# Mutating a minibinder against a Bacillota RNA-binding S4 domain-containing protein

Target, an RNA-binding S4 domain-containing protein from Bacillota (possibly a single domain of it): MLEHFKGDEEFVRKVLDYKTQAVDKYKIVLTKFLDPHLQNVVKSVIGADAAVYEEGGFINCENKRLIICPSFYEIEPDDFKIKVFRVEYPEKFGVLEHKDVLGALMNLGLERECIGDICKNPLAFSCASENAEYIRQNLKKIKRFTVNLVEEDFSIAIENTFRKKEFVVSSLRLDKIISALFHLSRQKAADAIRAGEVKVNHKNIELIDYLCNNSDIISFRRHGRVKLVVTDRVTRQNNQVVEGLFYL

Starting minibinder: DIEKEIEALRLLAEWMQLLKEFRATKSIGRKREIHARMEEVAEKQKPNNEHMADYWQLMVKRLKKQIQ

This is the structural model for those sequences.
């Protein structure tokens, strides 16, 4: 079991405990917000032994709370204990970005796993209901703007916008991809990968020769997030044409 | 305790049947009768399995809104 989840061993042990609670004790187990990688770990470890439900508070969201319970239980949206807040502020005087909202929330001393996705248009975020009152009472400013938090239902859809840019790479090795995407030397890209600053599909990858695939999502700490589109075009020099969809 | 586990499973079978009947009937009067029995079964489950009982009490509250 644990050999199949290299790098996730402690989390797998936690999920095995969740399985025992749900299957043997008939408990509804509610997780913190999990990224898509950890969501897949839960689903794989639980398998067919219990039901797994998910909710993140937004349509098309990535971070979700999971419920693990007996399959004959019926789960309602309220069981996920999620609140969604739209962030109101004087928009004619500036623009708040995803990173501004996230930074403000982290400055409240909250764990990242208590916060779901943050979206724009409208500016909104989801959080665990357990933290909602604390956030409402303490999140009064983001940067220089006074903000007002308005509770919303789960109807807001996350719409991703991208800046597109084409690149040419000699191979789909992660070090070459990072070097091309973020304008770094090969050595600096390799250093960043080895330092654990790069994720592929939400999982830290420290192998510089990791082979990327079409539709991979690549995250580089403090530099951005890019969805990789591998085209069928090749240059005269046998280089692969790749399109990067840089998340805005 | 084996006796509590056996009783919990017996009450579970009764609960599942009651829930099925609640959803199948269109009569509000019958829904109210079934709902009342479901509440009783949820209360009887407490000493056998507190997690199941807690969940059933939550469901009883949610279903009550359909028959108000």
């Amino acid at each position: 079991m644990l050999e199949h989840f290299k790098g996730d061993e402690e989390f797998v042990r936690k999920v095995l405990d969740y399985k025992t609670q749900a299957v043997d004790k008939y408990k509804i187990v509610l997780t913190k917000f999990l990224d898509p990688h950890l969501q897949n770990v839960v689903k794989s470890v639980i398998g067919a032994d219990a039901a797994v439900y998910e909710e993140g508070g937004f349509i098309n969201c990535e971070n979700k709370r999971l419920i693990i319970c007996p399959s004959f239980y019926e789960i309602e949206p309220d069981d996920f204990k999620i609140k969604v807040f739209r962030v109101e502020y004087p928009e004619k005087f500036g623009v708040l970005e995803h990173k501004d909202v996230l930074g403000a929330l982290m400055n409240l001393g909250l764990e990242r796993e208590c916060i779901g996705d943050i979206c724009k248009n409208p500016l909104a975020f989801s959080c665990a209901s357990e933290n909602a009152e604390y956030i409402r009472q303490n999140l009064k400013k983001i940067k220089r703007f006074t903000v007002n938090l308005v509770e919303e239902d789960f109807s807001i859809a996350i719409e991703n916008t991208f800046r597109k840019k084409e690149f040419v790479v000699s191979s789909l090795r992660l070090d070459k991809i990072i070097s091309a995407l973020f304008h770094l030397s090969r050595q600096k890209a390799a250093d960043a990968i080895r330092a654990g600053e790069v994720k592929v599909n939400h999982k830290n990858i420290e192998l510089i020769d990791y082979l990327c695939n079409n539709s991979d999502i690549i995250s580089f700490r403090r530099h951005g997030r890019v969805k990789l589109v591998v085209t069928d075009r090749v240059t005269r020099q046998n280089n692969q044409v790749v399109e990067g969809l840089f998340y805005l | 305790d084996i006796e509590k586990e056996i009783e919990a499973l017996r009450l579970l079978a009764e609960w599942m049947q009651l829930l099925k009947e609640f959803r199948a009937t269109k009569s509000i009067g019958r829904k109210r009768e079934i709902h009342a029995r479901m509440e009783e079964v949820a209360e009887k489950q407490k000493p056998n399995n507190e997690h199941m009982a807690d969940y059933w009490q939550l469901m009883v509250k949610r279903l009550k809104k359909q028959i108000q």

All structures and effects on binding described here were predicted by computer, not measured at the bench.

## 1. L58G

The L58G mutation, in the binder's third helix, ranked lower than the starting design. L58 had only grazed the target's D79, yet with glycine there the model could not place the binder reliably. So marginal a contact hardly explains the result. Glycine favors helices much less than leucine does, and it may have loosened this one. The starting design remained the parent.

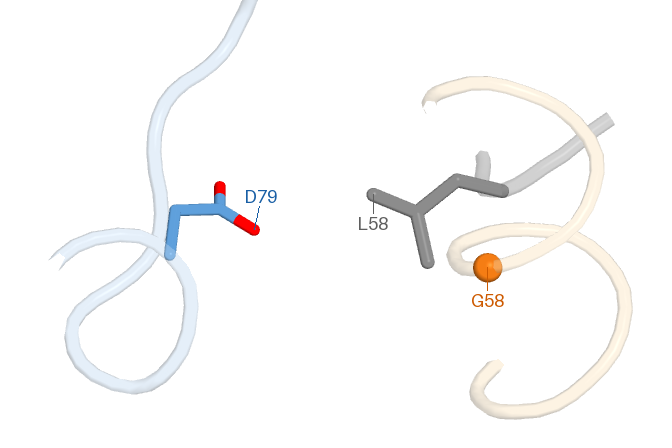
L58G near the target's D79, with the old side chain in gray, the new one in orange and the target in blue. Dashes in these pictures mark polar contacts in a single prediction; a bond that most other predictions lack is treated as absent in the text.

## 2. L9H

With L9H, in the first helix, the candidate ranked higher. Leucine had just brushed Y26, a loop residue of the target, whereas histidine formed a hydrogen bond to it. A tyrosine offers polar groups as well as a ring, and a purely hydrocarbon side chain cannot hydrogen-bond to them, so the new bond was the likely source of the gain. This candidate became the parent.

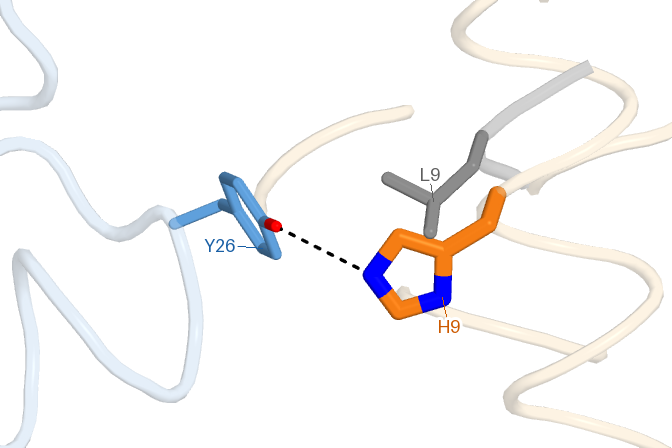
L9H beside the target's Y26.

## 3. Y55I

Y55I, in the third helix, ranked far lower than the parent. The binder's tyrosine had rested against the target's I28 and Y73 while hydrogen-bonding to the backbone of E74. Isoleucine is hydrophobic too, but it is shorter and has no hydroxyl to make such a bond. No dependable binding arrangement emerged, which suggested that the tyrosine helped to fix the binder's position. Y55 stayed.

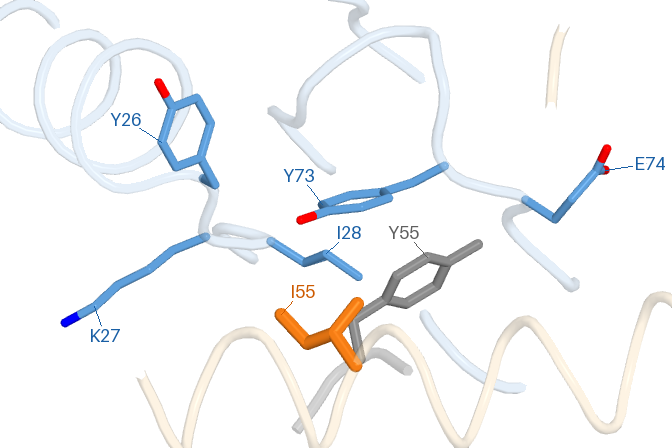
Y55I with the target's Y26, K27, I28, Y73 and E74.

## 4. N49Y

Replacing a binder loop residue through N49Y gave a lower-ranking candidate. The asparagine had hydrogen-bonded to the backbone of the target's K25, and with tyrosine the docking became uncertain. A small amide suits a close approach to the main chain, and a bulky ring probably could not reproduce that geometry. The mutation was dropped.

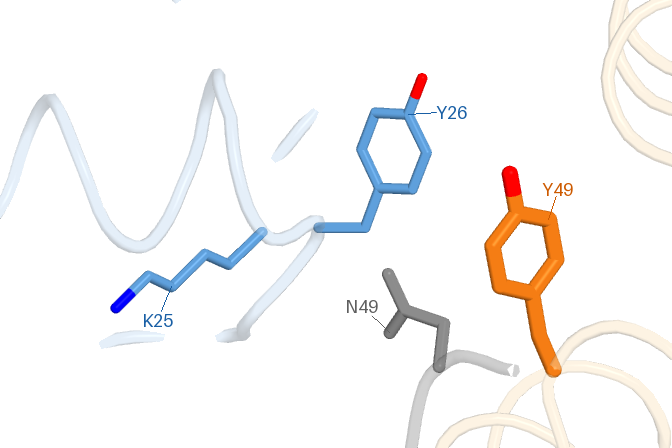
N49Y near the target's K25 and Y26.

## 5. R62H

R62H, further along the third helix, ranked far lower. In the parent, the arginine lay against the target's E76 and formed salt bridges with both E76 and D79. Histidine is shorter and mostly uncharged at neutral pH, so it was presumably a poor partner for this acidic patch. The model found no convincing placement for the candidate, and the arginine was retained.

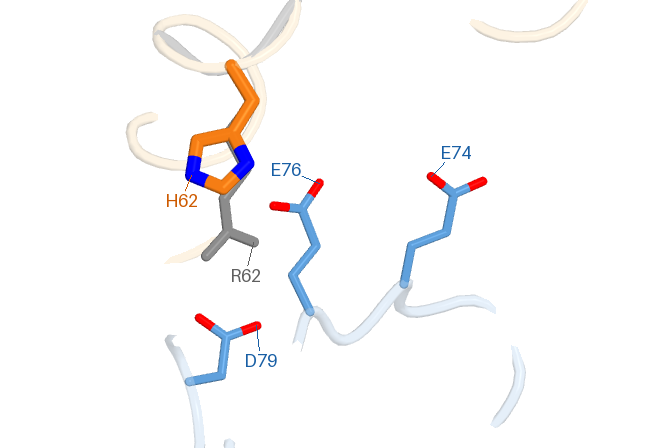
R62H laid onto the parent's pose, with the target's E74, E76 and D79.

## 6. R23V

The candidate carrying R23V, in the first helix, also ranked far below the parent. R23 had formed a salt bridge with the target's E74. Valine has neither the charge nor the reach for that, and the predicted complex became unreliable. Losing the ion pair was the simplest explanation, although valine's modest helix propensity may have contributed. The parent was unchanged.

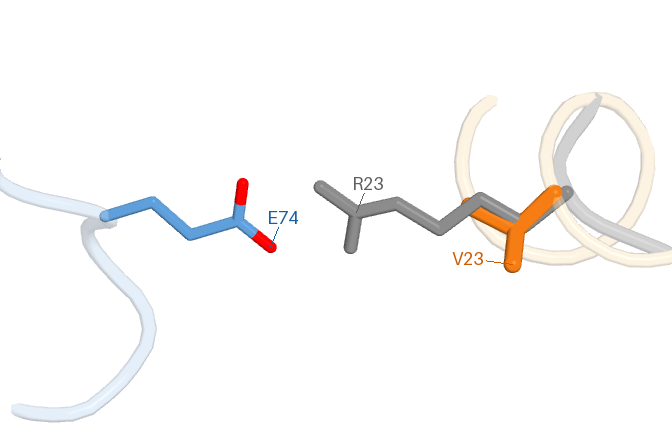
R23V laid onto the parent's pose, with the target's E74.

## 7. R37K

R37K left the ranking about where it was. The position lies in the binder's second helix, and neither arginine nor lysine engaged the target consistently. Exchanging one long, positive side chain for another away from the interface apparently mattered little. The mutation was not carried forward.

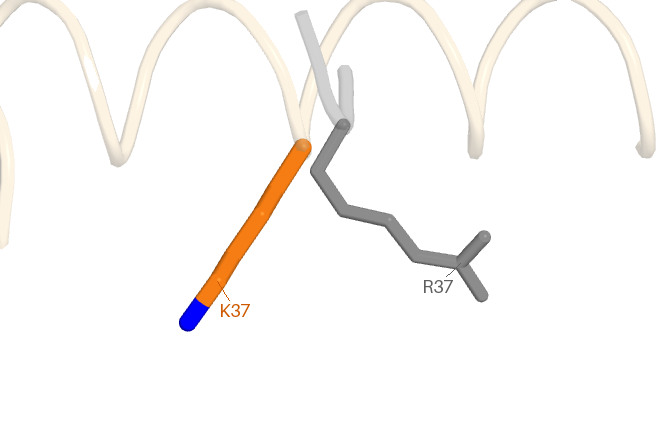
R37K, with no target residue near enough to draw.

## 8. R62A

Trimming the binder's side chain with R62A sent the ranking far lower. A methyl group could not replace the arginine's salt bridges to the target's E76 and D79, and the binder's placement was again in doubt. Because alanine is small and comfortable in a helix, a clash or a disrupted helix was unlikely. That pointed to the missing arginine interactions themselves, and R62 was kept.

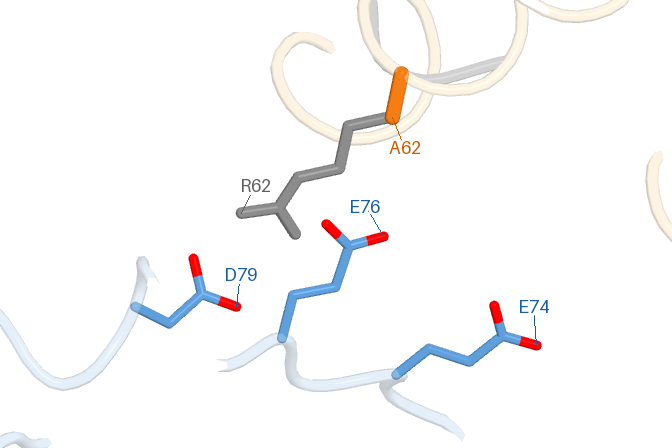
R62A laid onto the parent's pose, with the target's E74, E76 and D79.

## 9. W56F

W56F, in the third helix, ranked far higher than the parent. Neither the tryptophan nor the phenylalanine made lasting contact with the target, and the differences appeared at neighboring binder residues. M59 came to rest against the target's E74, and R62 added a hydrogen bond to the E74 backbone, while Y55 gave up its contact with I28.

The effect therefore seemed indirect. The smaller aromatic ring may have let the third helix settle differently, bringing its interface residues into better register with the target loop around E74, though the contacts alone do not establish that mechanism. This candidate, carrying L9H and W56F, became the parent.

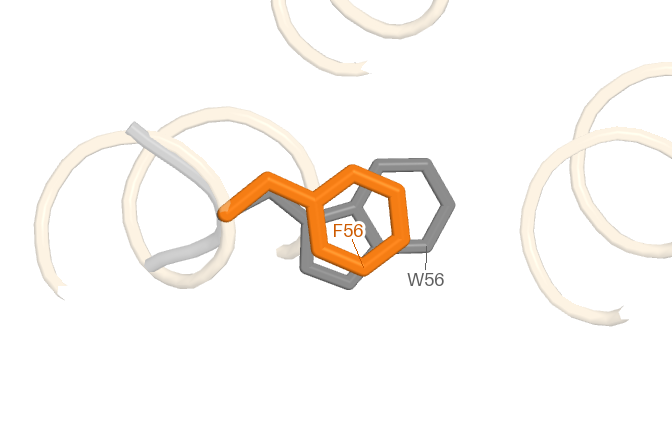
W56F, with no target residue close enough to be shown.

## 10. Y55I

Made on the new parent, Y55I ranked lower. Tyrosine had contacted the target's Y73 and hydrogen-bonded to the E74 backbone. This time isoleucine did find a defined place, against the target's Y26, P70, F72 and Y73, but without the hydrogen bond.

The rest of the interface shifted too. The binder's L19 met E74, F56 met F72, and H51 traded K27 for Y26. Meanwhile H9 lost its hydrogen bond to Y26, and R62 lost its bond to the E74 backbone. The extra nonpolar contact apparently did not make up for these directional interactions. The penalty was milder than on the earlier parent, but tyrosine was still preferred and was kept.

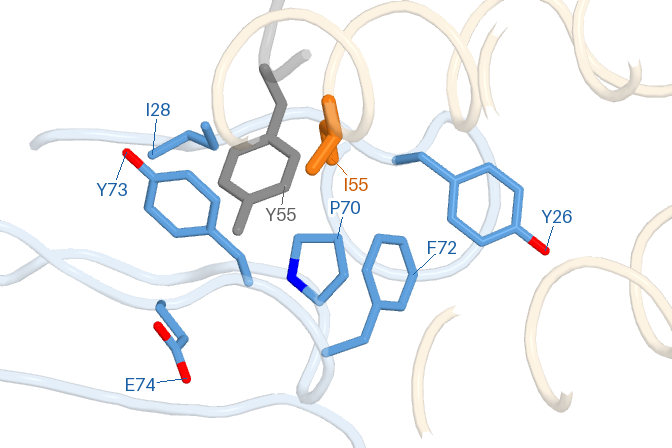
Y55I among the target's Y26, I28, P70, F72, Y73 and E74.

## 11. R23K

With R23K, the candidate ranked about level with the parent. Lysine preserved the salt bridge that the binder's arginine had made to the target's E74. Set beside the valine result, this suggested that the position needed a positive charge on a long side chain, with no special requirement for arginine's guanidinium group. The parent kept R23.

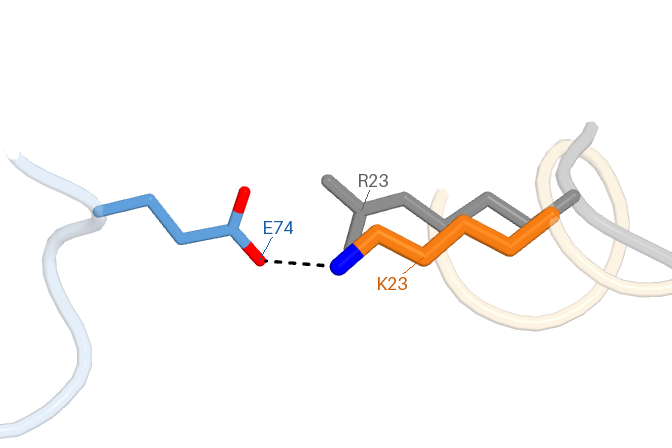
R23K next to the target's E74.

## 12. K65R

The ranking hardly moved with K65R, near the end of the binder's third helix. Neither side chain held a persistent contact with the target, although its acidic D78 was nearby. The charge was conserved and arginine found no new partner, consistent with the neutral outcome. The mutation was not adopted.

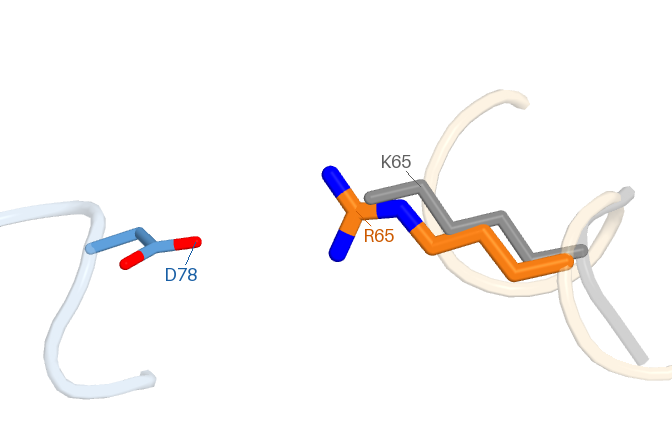
K65R in the vicinity of the target's D78.

## 13. V60A

V60A ranked much the same as the parent. Although this position belongs to the third helix, which supplied much of the interface, neither valine nor alanine made regular contact with the target. The binder seemed to tolerate the smaller side chain without profiting from it, so V60 stayed.

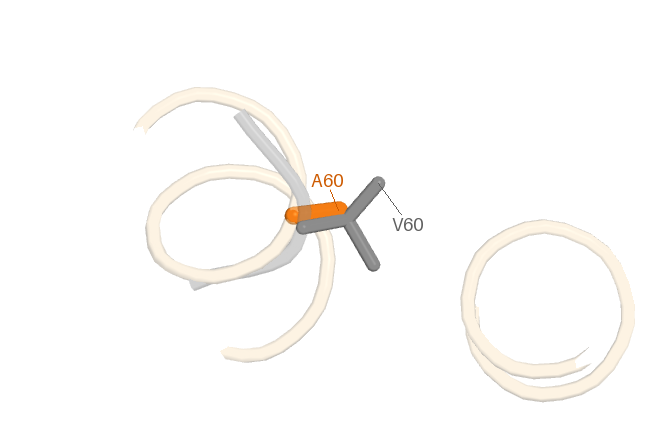
V60A, with no target residue within drawing range.

## 14. Y55R

Y55R put the candidate far lower in the ranking. The binder's tyrosine had lain against the target's Y73 and hydrogen-bonded to the E74 backbone, and with arginine the model could not settle on a trustworthy complex. Arginine can donate hydrogen bonds, but it is flexible and charged, probably a poor match for these partly aromatic surroundings. Together with isoleucine, it suggested that the site favored a rigid ring and a polar tip in one residue. The tyrosine was retained.

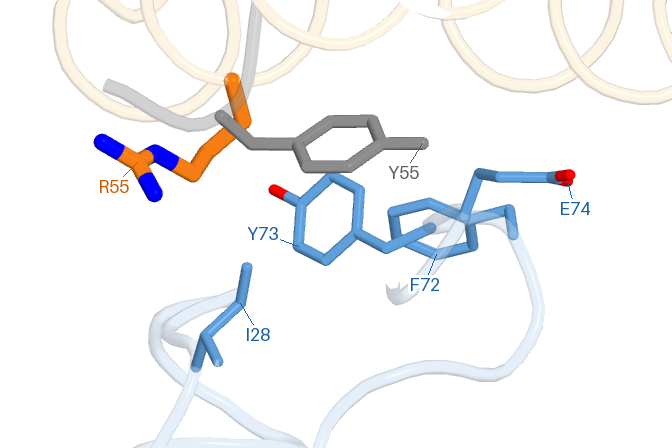
Y55R with the target's I28, F72, Y73 and E74.

## 15. R62N

For R62N, the ranking was far lower than the parent's. Asparagine still touched the target's E76, but the arginine's salt bridges to E76 and D79 were gone, as was its hydrogen bond to the E74 backbone. Elsewhere, the binder's Y55 regained I28, L58 leaned against D79, and K65 formed a salt bridge with D78. These gains did not compensate. Like histidine and alanine, asparagine lacks arginine's length and dependable positive charge, a plausible common reason for all three outcomes. R62 stayed.

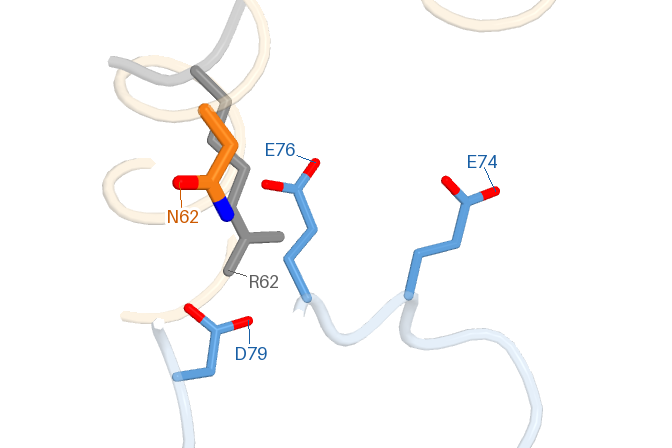
R62N with the target's E74, E76 and D79.

## 16. H9Y

H9Y, in the binder's first helix, ranked lower. Histidine had both hydrogen-bonded to the target's Y26 and nestled against it, and tyrosine did the same, so the contacts did not explain the difference. The larger ring may simply have fitted less well. The parent kept its histidine.

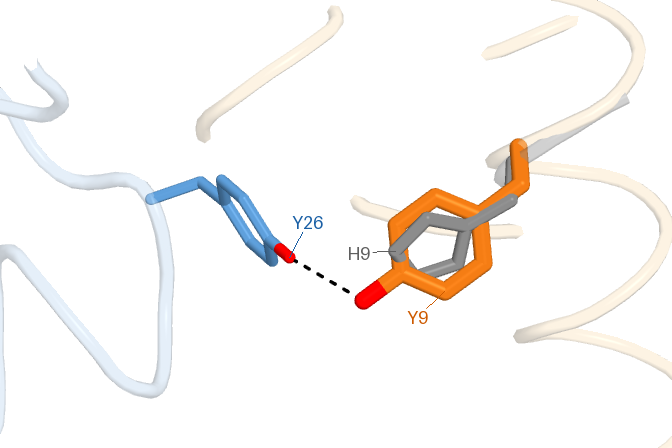
H9Y beside the target's Y26.

## The final design and what the target favors

The best design was candidate 9, which carried L9H and W56F. It ranked far higher than the starting design, and its interface was predicted with confidence.

Final minibinder: DIEKEIEAHRLLAEWMQLLKEFRATKSIGRKREIHARMEEVAEKQKPNNEHMADYFQLMVKRLKKQIQ

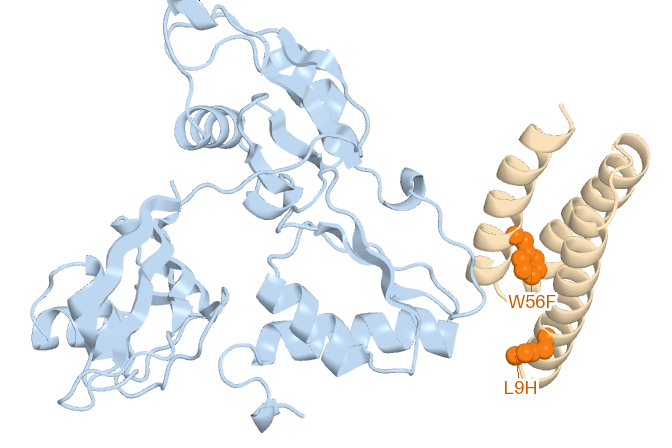
The final complex, with the target in pale blue, the binder in pale orange and the side chains that differ from the start as orange spheres.

The predictions favored a binder that met the target's acidic residues with long, positive side chains. Arginine at binder position 62 bridged E76 and D79 and also reached the backbone of E74. Position 23 paired with E74 about equally well as arginine or lysine.

At the target's aromatic loop residues, the predictions favored rings that could also hydrogen-bond. Tyrosine at binder position 55 lay against Y73 while bonding to the E74 backbone, and histidine at position 9 suited Y26 better than leucine or tyrosine did. Phenylalanine was strongly preferred to tryptophan at position 56, apparently for indirect reasons. The binder's L12 against F72, H51 against K25 and K27, M52 against Y26 and M59 against E74 completed the modelled interface, though none of these was varied.

The predictions argued against short, uncharged residues at binder positions 23 and 62, isoleucine or arginine at 55, glycine at 58, and tyrosine in place of the loop asparagine at 49. Conservative changes at 37, 60 and 65 made little difference.